# Side-chain swaps in an antibody Fv against LexA

The target is the SOS-response repressor and protease LexA from Edwardsiella.

Target sequence: MVLTKKQEGVLSFISDFIAANGFPPTRAEIARGIGFRSPNAAEDHLKALSRSGAIELIRGTARGIRIRETA

Starting Fv, numbered sequentially along each chain: VH: EVQLVQSGAEVKKPGSSVKVSCKASGGSFSKYSISWVRQAPGQGLEWMGAILALYDYTNYAQKFQGRVTITADESTSTAYMELSSLRSEDTAVYYCARQNPSIRSFEYWGQGTLVTVSS VL: NFMLTQPHSVSESPGKTVTISCTRSSGRIIRSPIQWYQQRPGSAPTTVIYEGTKRASGVPDRFSGSIDSSSNSASLTISGLKTEDEADYYCQSLDLSLITYVFGGGTKLTVL

Here is the predicted structure of the unmutated complex.
């Protein structure tokens, strides 16, 4: 799969957060860490990453992000 | 400094359950992940699962899914690991450990709890 | 998910150098940092190396870690071996997709 530079940056932030903490970040934590205006902006990027196959989004939990092995 | 103190050794019969406690002191409890790691006699370390109490986040190794339940009581700064349907191969020392995000490793370990499963 | 494979045992004489390998079976080892733990008999493990190459506080300079991406492996190297280094050593990594922690099988280091 081919990711944009921004998509790679978001994926890298998520990977680093999980490695440091042992759980995935919330949309708010991603927005704050990357510098997005809002959690909704983070959500849009997450949906794009999910469509590309880089992550899986799990409904019903704020920390429902899984990185796929192919990323 | 941070200390993790576990409950005492237990002897259990096959088919029963065990619940091991891990009390944290000397630091914030709820915002750090507490993991459970076991070690059978003469064997290696095996991660079982973890809890992050502040966010009600739990995750389990697939091998233990359905048999292990990890919980926490924030008021007593205590994590619990319950393992059900015990078998002789569950005989092990059970450790709790706290992750240090700054070094991305398990920095603080409890003293371990020996659980012996025998008929 | 993946496995981390270590030799079951290694031995070497005091003053010499030993290297303990840790090979990841699938997925790229560089995507998730490798930690190394030392465990003496009857004691809980302690961190010696984190993030592949960084020494934990109080760990002597003779302990070092490295990553070889071409062989998908990590190594713990102990130079100037001392009898106090005799212990079990475990590598560990995070499975980023399952968010589970994987330990290697462990290596018993004997200093003869």
């Amino acid at each position: 799969m081919v990711l944009t530079k921004k998509q790679e940056g978001v994926l890298s932030f998520i990977s680093d957060f999980i490695a440091a903490n042992g759980f995935p970040p919330t949309r708010a934590e991603i927005a704050r860490g990357i510098g997005f205006r809002s959690p909704n902006a983070a959500e849009d990027h997450l949906k794009a990453l999910s469509r590309s196959g880089a992550i899986e989004l799990i409904r019903g939990t704020a920390r429902g992000i899984r990185i796929r092995e192919t990323a | 400094e941070v200390q993790l103190v576990q409950s005492g050794a237990e002897v259990k019969k096959p088919g029963s359950s065990v619940k091991v406690s891990c009390k944290a002191s000397g630091g914030s409890f709820s915002k750090y992940s507490i993991s459970w790691v076991r070690q059978a006699p003469g064997q290696g370390l095996e991660w079982m699962g973890a809890i992050l109490a502040l966010y009600d986040y739990t995750n389990y190794a697939q091998k233990f899914q359905g048999r292990v339940t990890i919980t926490a009581d924030e008021s007593t700064s205590t994590a619990y690991m319950e393992l059900s349907s015990l078998r002789s191969e569950d005989t092990a020392v059970y450790y709790c450990a706290r992750q240090n995000p700054s070094i991305r490793s398990f920095e603080y370990w409890g003293q371990g709890t020996l659980v012996t499963v025998s008929s | 998910n993946f496995m981390l494979t270590q030799p079951h045992s290694v031995s070497e004489s005091p003053g010499k150098t030993v290297t303990i390998s840790c090979t990841r079976s699938s997925g790229r080892i560089i995507r998730s940092p490798i930690q190394w733990y030392q465990q003496r008999p009857g004691s809980a493990p302690t961190t010696v190396i984190y993030e592949g190459t960084k020494r934990a506080s109080g760990v002597p300079d003779r302990f070092s870690g490295s990553i070889d991406s071409s062989s998908n492996s990590a190594s713990l190297t102990i130079s100037g071996l001392k009898t106090e280094d005799e212990a079990d050593y475990y590598c560990q990594s995070l499975d980023l997709s399952l968010i589970t922690y994987v330990f290697g099988g462990g290596t018993k280091l004997t200093v003869l």

All structures and binding outcomes here are computed, and none has been checked by experiment.

## Step 1: VL Y101N

The swap puts a small amide in place of a CDR-L3 tyrosine that only grazes target N21 and G22. With VL Y101N, binding is predicted to be compromised, and the starting design remains the parent.

The variant cannot be placed on the target with confidence, so there are no new contacts to read. The tyrosine's faint contacts do not explain the loss.

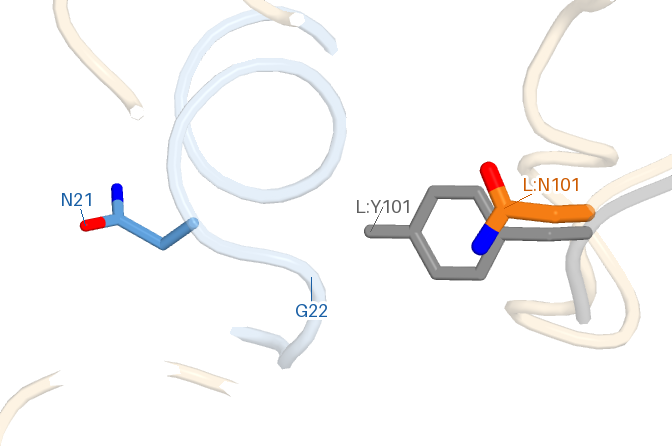
VL Y101N beside target N21 and G22, with the old side chain in gray, the new one in orange and target residues in blue. These views use one predicted model apiece and draw its polar contacts as dashes; the text follows the consensus of the predictions, so the two can differ.

## Step 2: VH R104E

This swap reverses the charge of a CDR-H3 arginine that rests against A19 and A20 on a target helix. VH R104E is likely, relative to the parent, to be detrimental to predicted binding, and it is dropped.

No reliable bound arrangement emerges. Alanines offer a carboxylate nothing to pair with, and target D16 lies nearby, so a negative charge may be unwelcome here.

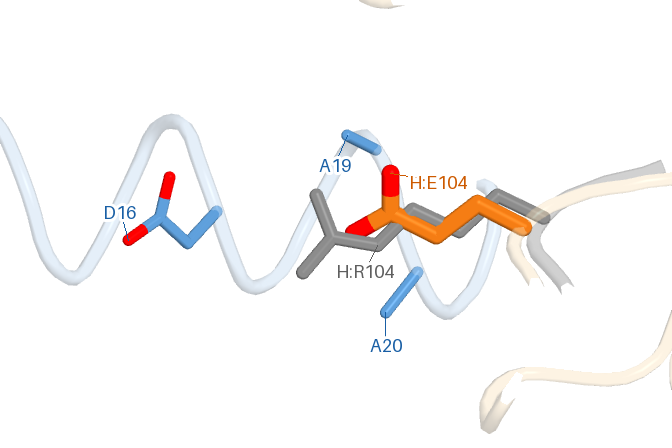
VH R104E with target D16, A19 and A20.

## Step 3: VH P101Y

Tyrosine replaces a CDR-H3 proline that touches target A20. Under VH P101Y, the modelled interface becomes neither stronger nor weaker, so proline stays.

The tyrosine keeps target A20 and reaches N21. Elsewhere, VH Y55 meets target F23, and VL D95 no longer sits close to the like charge of target E69. These apparent gains bring no net benefit, perhaps because they are offset by losing proline's restraint on the loop.

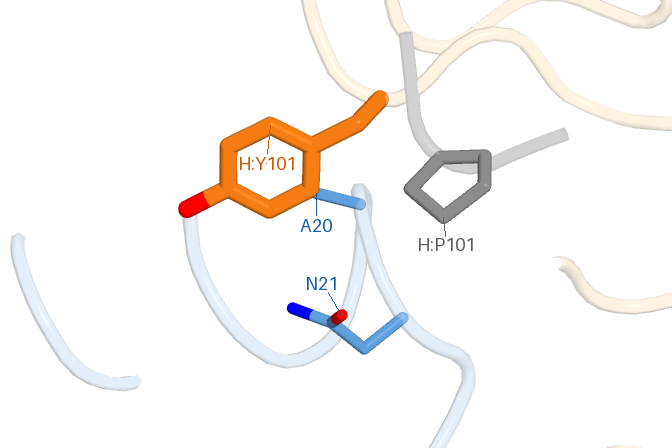
VH P101Y with target A20 and N21.

## Step 4: VH R104M

The arginine lying over target A19 and A20 is changed to methionine, which is long and flexible but uncharged. The predicted outcome for binding is no real change, and the parent stands.

Methionine covers the same alanines, and VH Y55 picks up target F23. This suggests that the contact relies mainly on the hydrocarbon part of the side chain and can do without a positive charge.

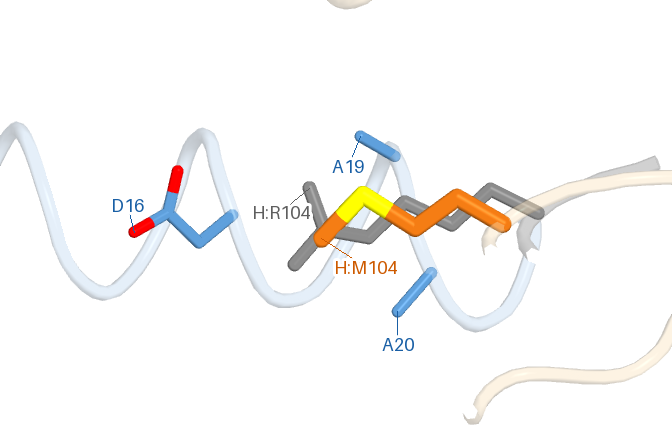
VH R104M with target D16, A19 and A20.

## Step 5: VL I99V

The swap trims a carbon from a CDR-L3 isoleucine that sits against target I18 and P24. With VL I99V, predicted binding is essentially untouched, and isoleucine is retained.

Valine holds both contacts, while VL Y101 settles against target G22. A slightly smaller branched side chain appears sufficient for this nonpolar patch.

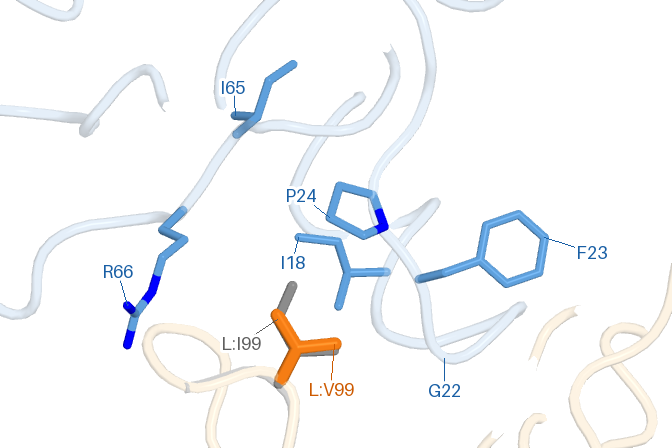
VL I99V with target I18, P24 and their neighbours.

## Step 6: VH R104V

A short, branched valine replaces the arginine on target A19 and A20. Relative to the parent, VH R104V is expected to be neutral for binding, and it is not carried forward.

Valine still reaches both alanines. Hydrogen bonds appear from VH Y55 to target R63 and from VH Q99 to the backbone of target G22, and VH P101 touches target N21. These additions do not shift the outcome, but covering the alanines evidently needs little length.

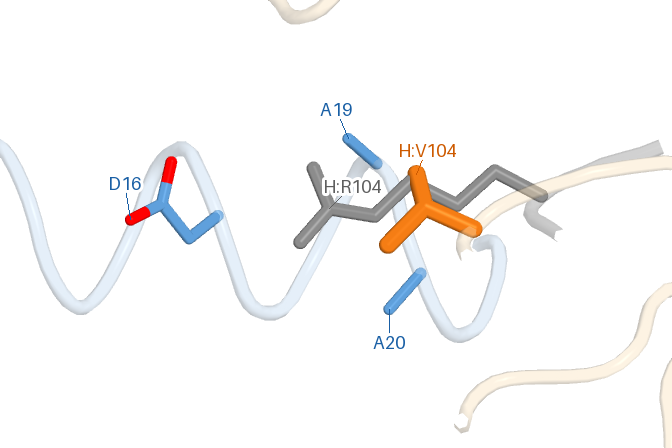
VH R104V with target D16, A19 and A20.

## Step 7: VL I99Y

The isoleucine against target I18 and P24 becomes a tyrosine. Under VL I99Y, the interface is predicted to become weaker, so the parent is unchanged.

The binding position is too uncertain to assign contacts. Since isoleucine and valine both fit, the likely problem is that a long, rigid ring with a polar tip does not suit the space.

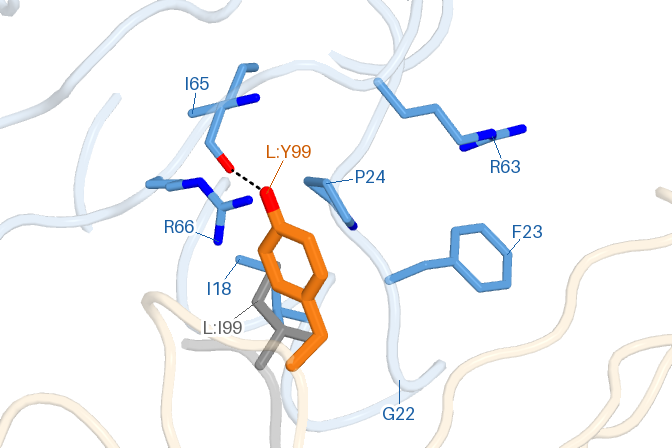
VL I99Y with target I18, P24, R66 and nearby residues.

## Step 8: VL Y101T

The tyrosine that brushes target N21 and G22 is changed to threonine. The computed outcome for binding is about the same, and tyrosine stays.

Threonine makes no lasting contact with the target, so the aromatic ring seems dispensable. The contacts do not show why threonine is tolerated when asparagine is not. One possibility is that its branched shape better supports the local backbone.

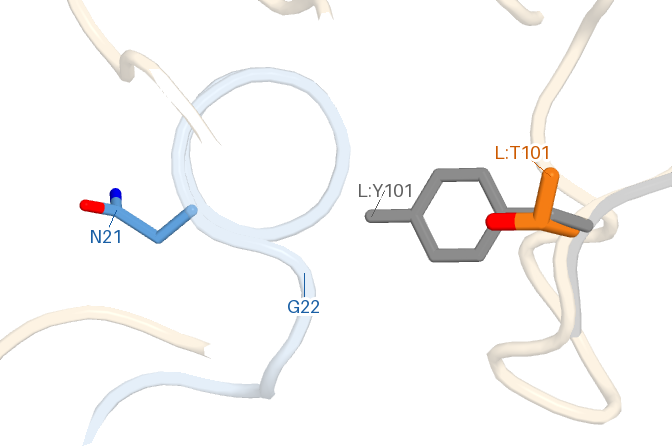
VL Y101T with target N21 and G22.

## Step 9: VH R104K

Lysine replaces the arginine on target A19 and A20, keeping the positive charge on a smaller head group. With VH R104K, binding is predicted to improve, and this variant becomes the parent.

Lysine lies on the same alanines. The visible gains are in CDR-L1, where VL R31 leans on target E69 and hydrogen-bonds to the backbone of target R68 and E69. A slim, positive side chain may suit a nonpolar surface near target D16. Charge alone cannot be the reason, since arginine does no better than methionine or valine.

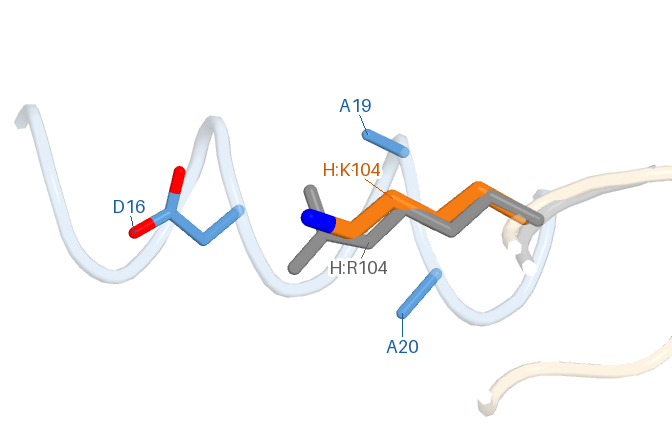
VH R104K with target D16, A19 and A20.

## Step 10: VH L52F

In CDR-H2, phenylalanine replaces a leucine in contact with target F23. VH L52F is likely neutral for modelled binding relative to the parent, and it is set aside.

The new ring also meets target F23, while VH Q99 loses a hydrogen bond to the backbone of target A20. Pairing one aromatic ring with another seems to offer no net advantage over an aliphatic contact here.

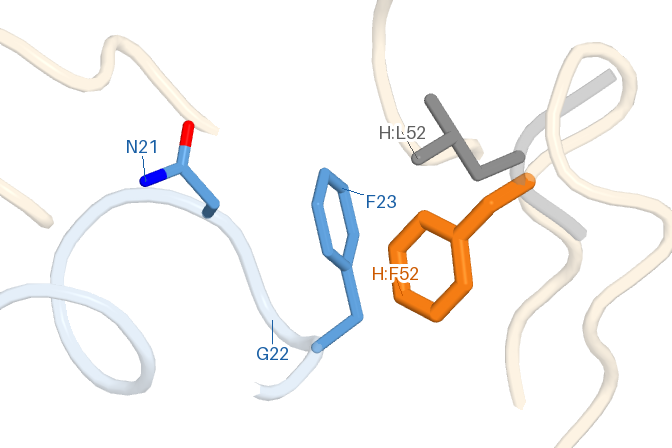
VH L52F with target N21, G22 and F23.

## Step 11: VH L52V

The same leucine on target F23 is shortened to valine. Under VH L52V, the computed interface becomes stronger, and the swap joins VH R104K in the parent.

Valine keeps the contact with target F23. VL S97 gains a backbone-to-backbone hydrogen bond with I67 on a target strand, while VL R31 stops leaning on target E69. The compact side chain may let the Fv seat a little differently. Simple crowding is a poor explanation, because the larger phenylalanine is tolerated.

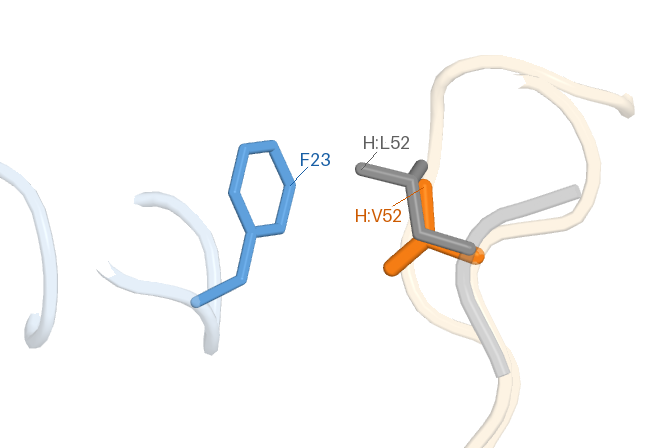
VH L52V with target F23.

## Step 12: VL L98I

A CDR-L3 leucine that only skims target R66 is changed to its isomer, isoleucine. No appreciable change in binding is predicted, and leucine stays.

Isoleucine makes equally slight contact with target R66. The position seems to lie at the rim of the interface, where moving a branch point matters little.

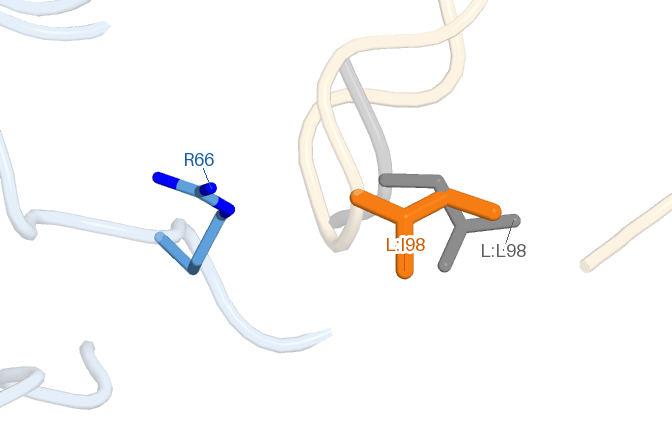
VL L98I with target R66.

## Step 13: VH Q99L

Leucine replaces a CDR-H3 glutamine that touches target A20 and hydrogen-bonds to the backbone of target A19 and A20. With VH Q99L, binding is expected to improve, and the parent now carries VH L52V/Q99L/R104K.

Leucine gives up those hydrogen bonds and rests against target N21. VL S26 gains a hydrogen bond to target E69 and VL R31 a salt bridge with target E8, while VH Y55 leaves target R63. A buried amide must shed its water, and its hydrogen bonds may only just repay that cost. A nonpolar side chain of similar size would avoid the penalty, though the new VL contacts may also contribute.

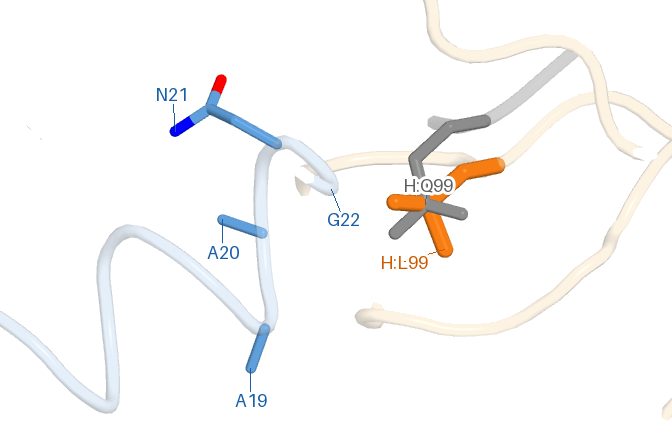
VH Q99L with target A19, A20, N21 and G22.

## Step 14: VL L94W

The swap puts tryptophan in place of a CDR-L3 leucine that lies against target I18 and A19. Relative to the parent, VL L94W is predicted to be detrimental to binding, and it is dropped.

Tryptophan retains target A19 but loses I18, and VL P33 also comes away from target A19. New hydrogen bonds, from VL R28 to the backbone of target A71 and from the VL R31 backbone to target S15, do not compensate. The bulky indole probably disturbs the close fit against the helix.

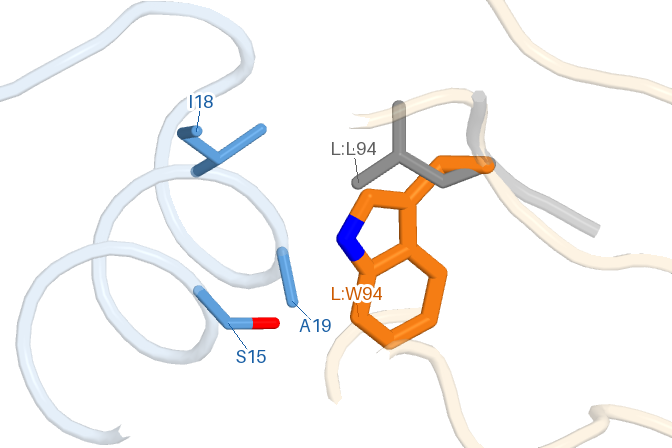
VL L94W with target S15, I18 and A19.

## Step 15: VL L98W

Tryptophan replaces the leucine that just reaches target R66. Under VL L98W, the predicted interface is neither stronger nor weaker, so the parent stands.

The indole makes fuller contact with target R66. VH Y55 regains target R63, VL I99 touches target G22, and VL S97 adds a hydrogen bond to the backbone of target I67. However, VL S26 loses its bond to target E69, and VL R31 loses its salt bridge with target E8 and its bond to the A71 backbone. There seems to be room for bulk here, with gains and losses roughly cancelling.

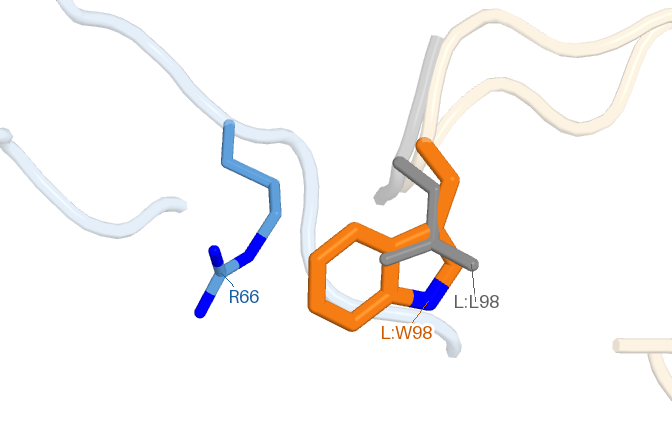
VL L98W with target R66.

## Step 16: VH Y55L

A CDR-H2 tyrosine resting on target F23 is changed to leucine. The expected outcome for binding is little or no change, and tyrosine is retained.

Leucine meets target F23 as well, and the other contacts hold. Nonpolar surface appears to be enough at this position, without the ring or its hydroxyl.

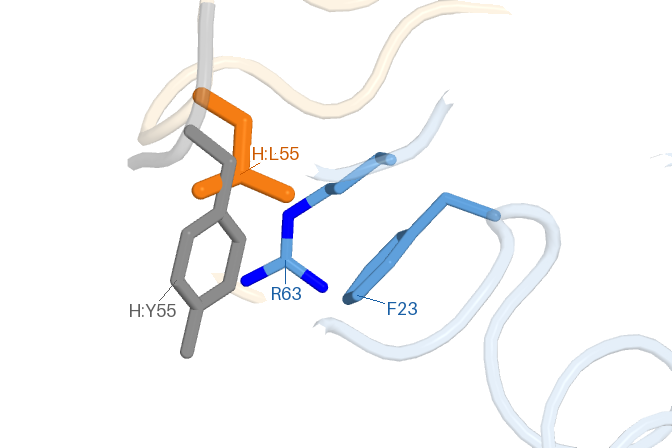
VH Y55L with target F23 and R63.

## Step 17: VH L99F

Phenylalanine replaces the CDR-H3 leucine that lies against target N21. With VH L99F, binding is predicted to be severely compromised, and leucine stays.

The ring still touches target N21, but VH P101 loses target A20. The hydrogen bond from VL S26 to target E69 and the salt bridge from VL R31 to target E8 also disappear. In their place, VL N1 and R31 form backbone-mediated hydrogen bonds with target E69, and VH Y55 meets target R63. The ring is probably too large for a site that accepts glutamine and favors leucine, and may shift the Fv out of its preferred seating.

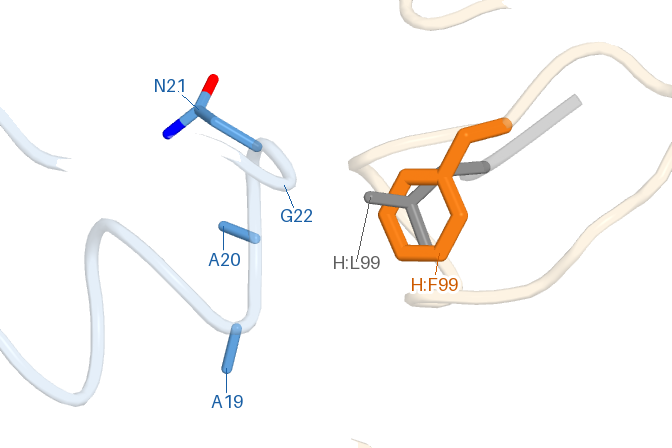
VH L99F with target A19, A20, N21 and G22.

## The resulting design

The best design of the series carries VH L52V/Q99L/R104K with VL unchanged. It is predicted to bind far better than the start, and its interface is modelled with confidence.

Final Fv: VH: EVQLVQSGAEVKKPGSSVKVSCKASGGSFSKYSISWVRQAPGQGLEWMGAIVALYDYTNYAQKFQGRVTITADESTSTAYMELSSLRSEDTAVYYCARLNPSIKSFEYWGQGTLVTVSS VL: NFMLTQPHSVSESPGKTVTISCTRSSGRIIRSPIQWYQQRPGSAPTTVIYEGTKRASGVPDRFSGSIDSSSNSASLTISGLKTEDEADYYCQSLDLSLITYVFGGGTKLTVL

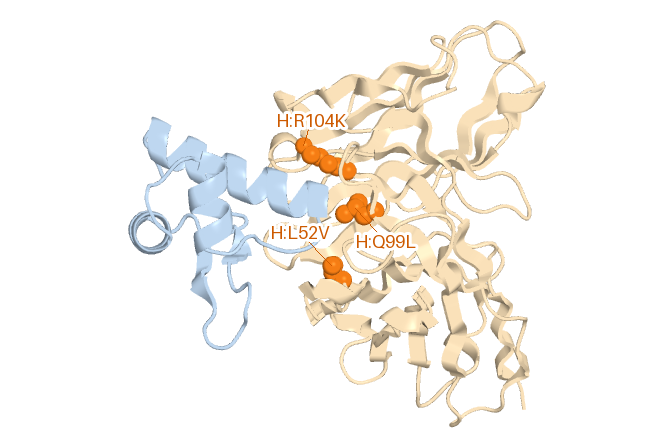
The whole final complex, with the target in pale blue, the Fv in pale orange and the side chains that differ from the start as orange spheres.

## What this target wants from a binder

The predictions favor a mostly nonpolar interface over the end of the target helix, I18 to N21, and the following loop at F23 and P24. VH V52, Y55 and Y57 gather around target F23, while VH L99, P101 and K104 cover target A19 to N21. VL P33, L94, L96 and I99 complete the patch around target I18 and A19. At its edge, VL L96 and S97 pair backbone to backbone with target I67, and VL S26 and R31 reach target E69 and E8, although these CDR-L1 contacts shift readily between variants.

Moderate size is generally favored: valine at VH 52, leucine at VH 99 and VL 94, and isoleucine or valine at VL 99. Lysine does best at VH 104, where methionine and valine only match arginine. There is more freedom at VH 55, VH 101 and VL 98, where the swaps tried make little predicted difference.

The predictions argue against large aromatic rings at VL 94, VL 99 and above all VH 99, and against glutamate at VH 104 or asparagine at VL 101. Extra contacts alone do not signal a better design, since they also appear in neutral and weaker variants. What the predictions favor is a side chain that fits its own site while letting both chains stay seated on the target.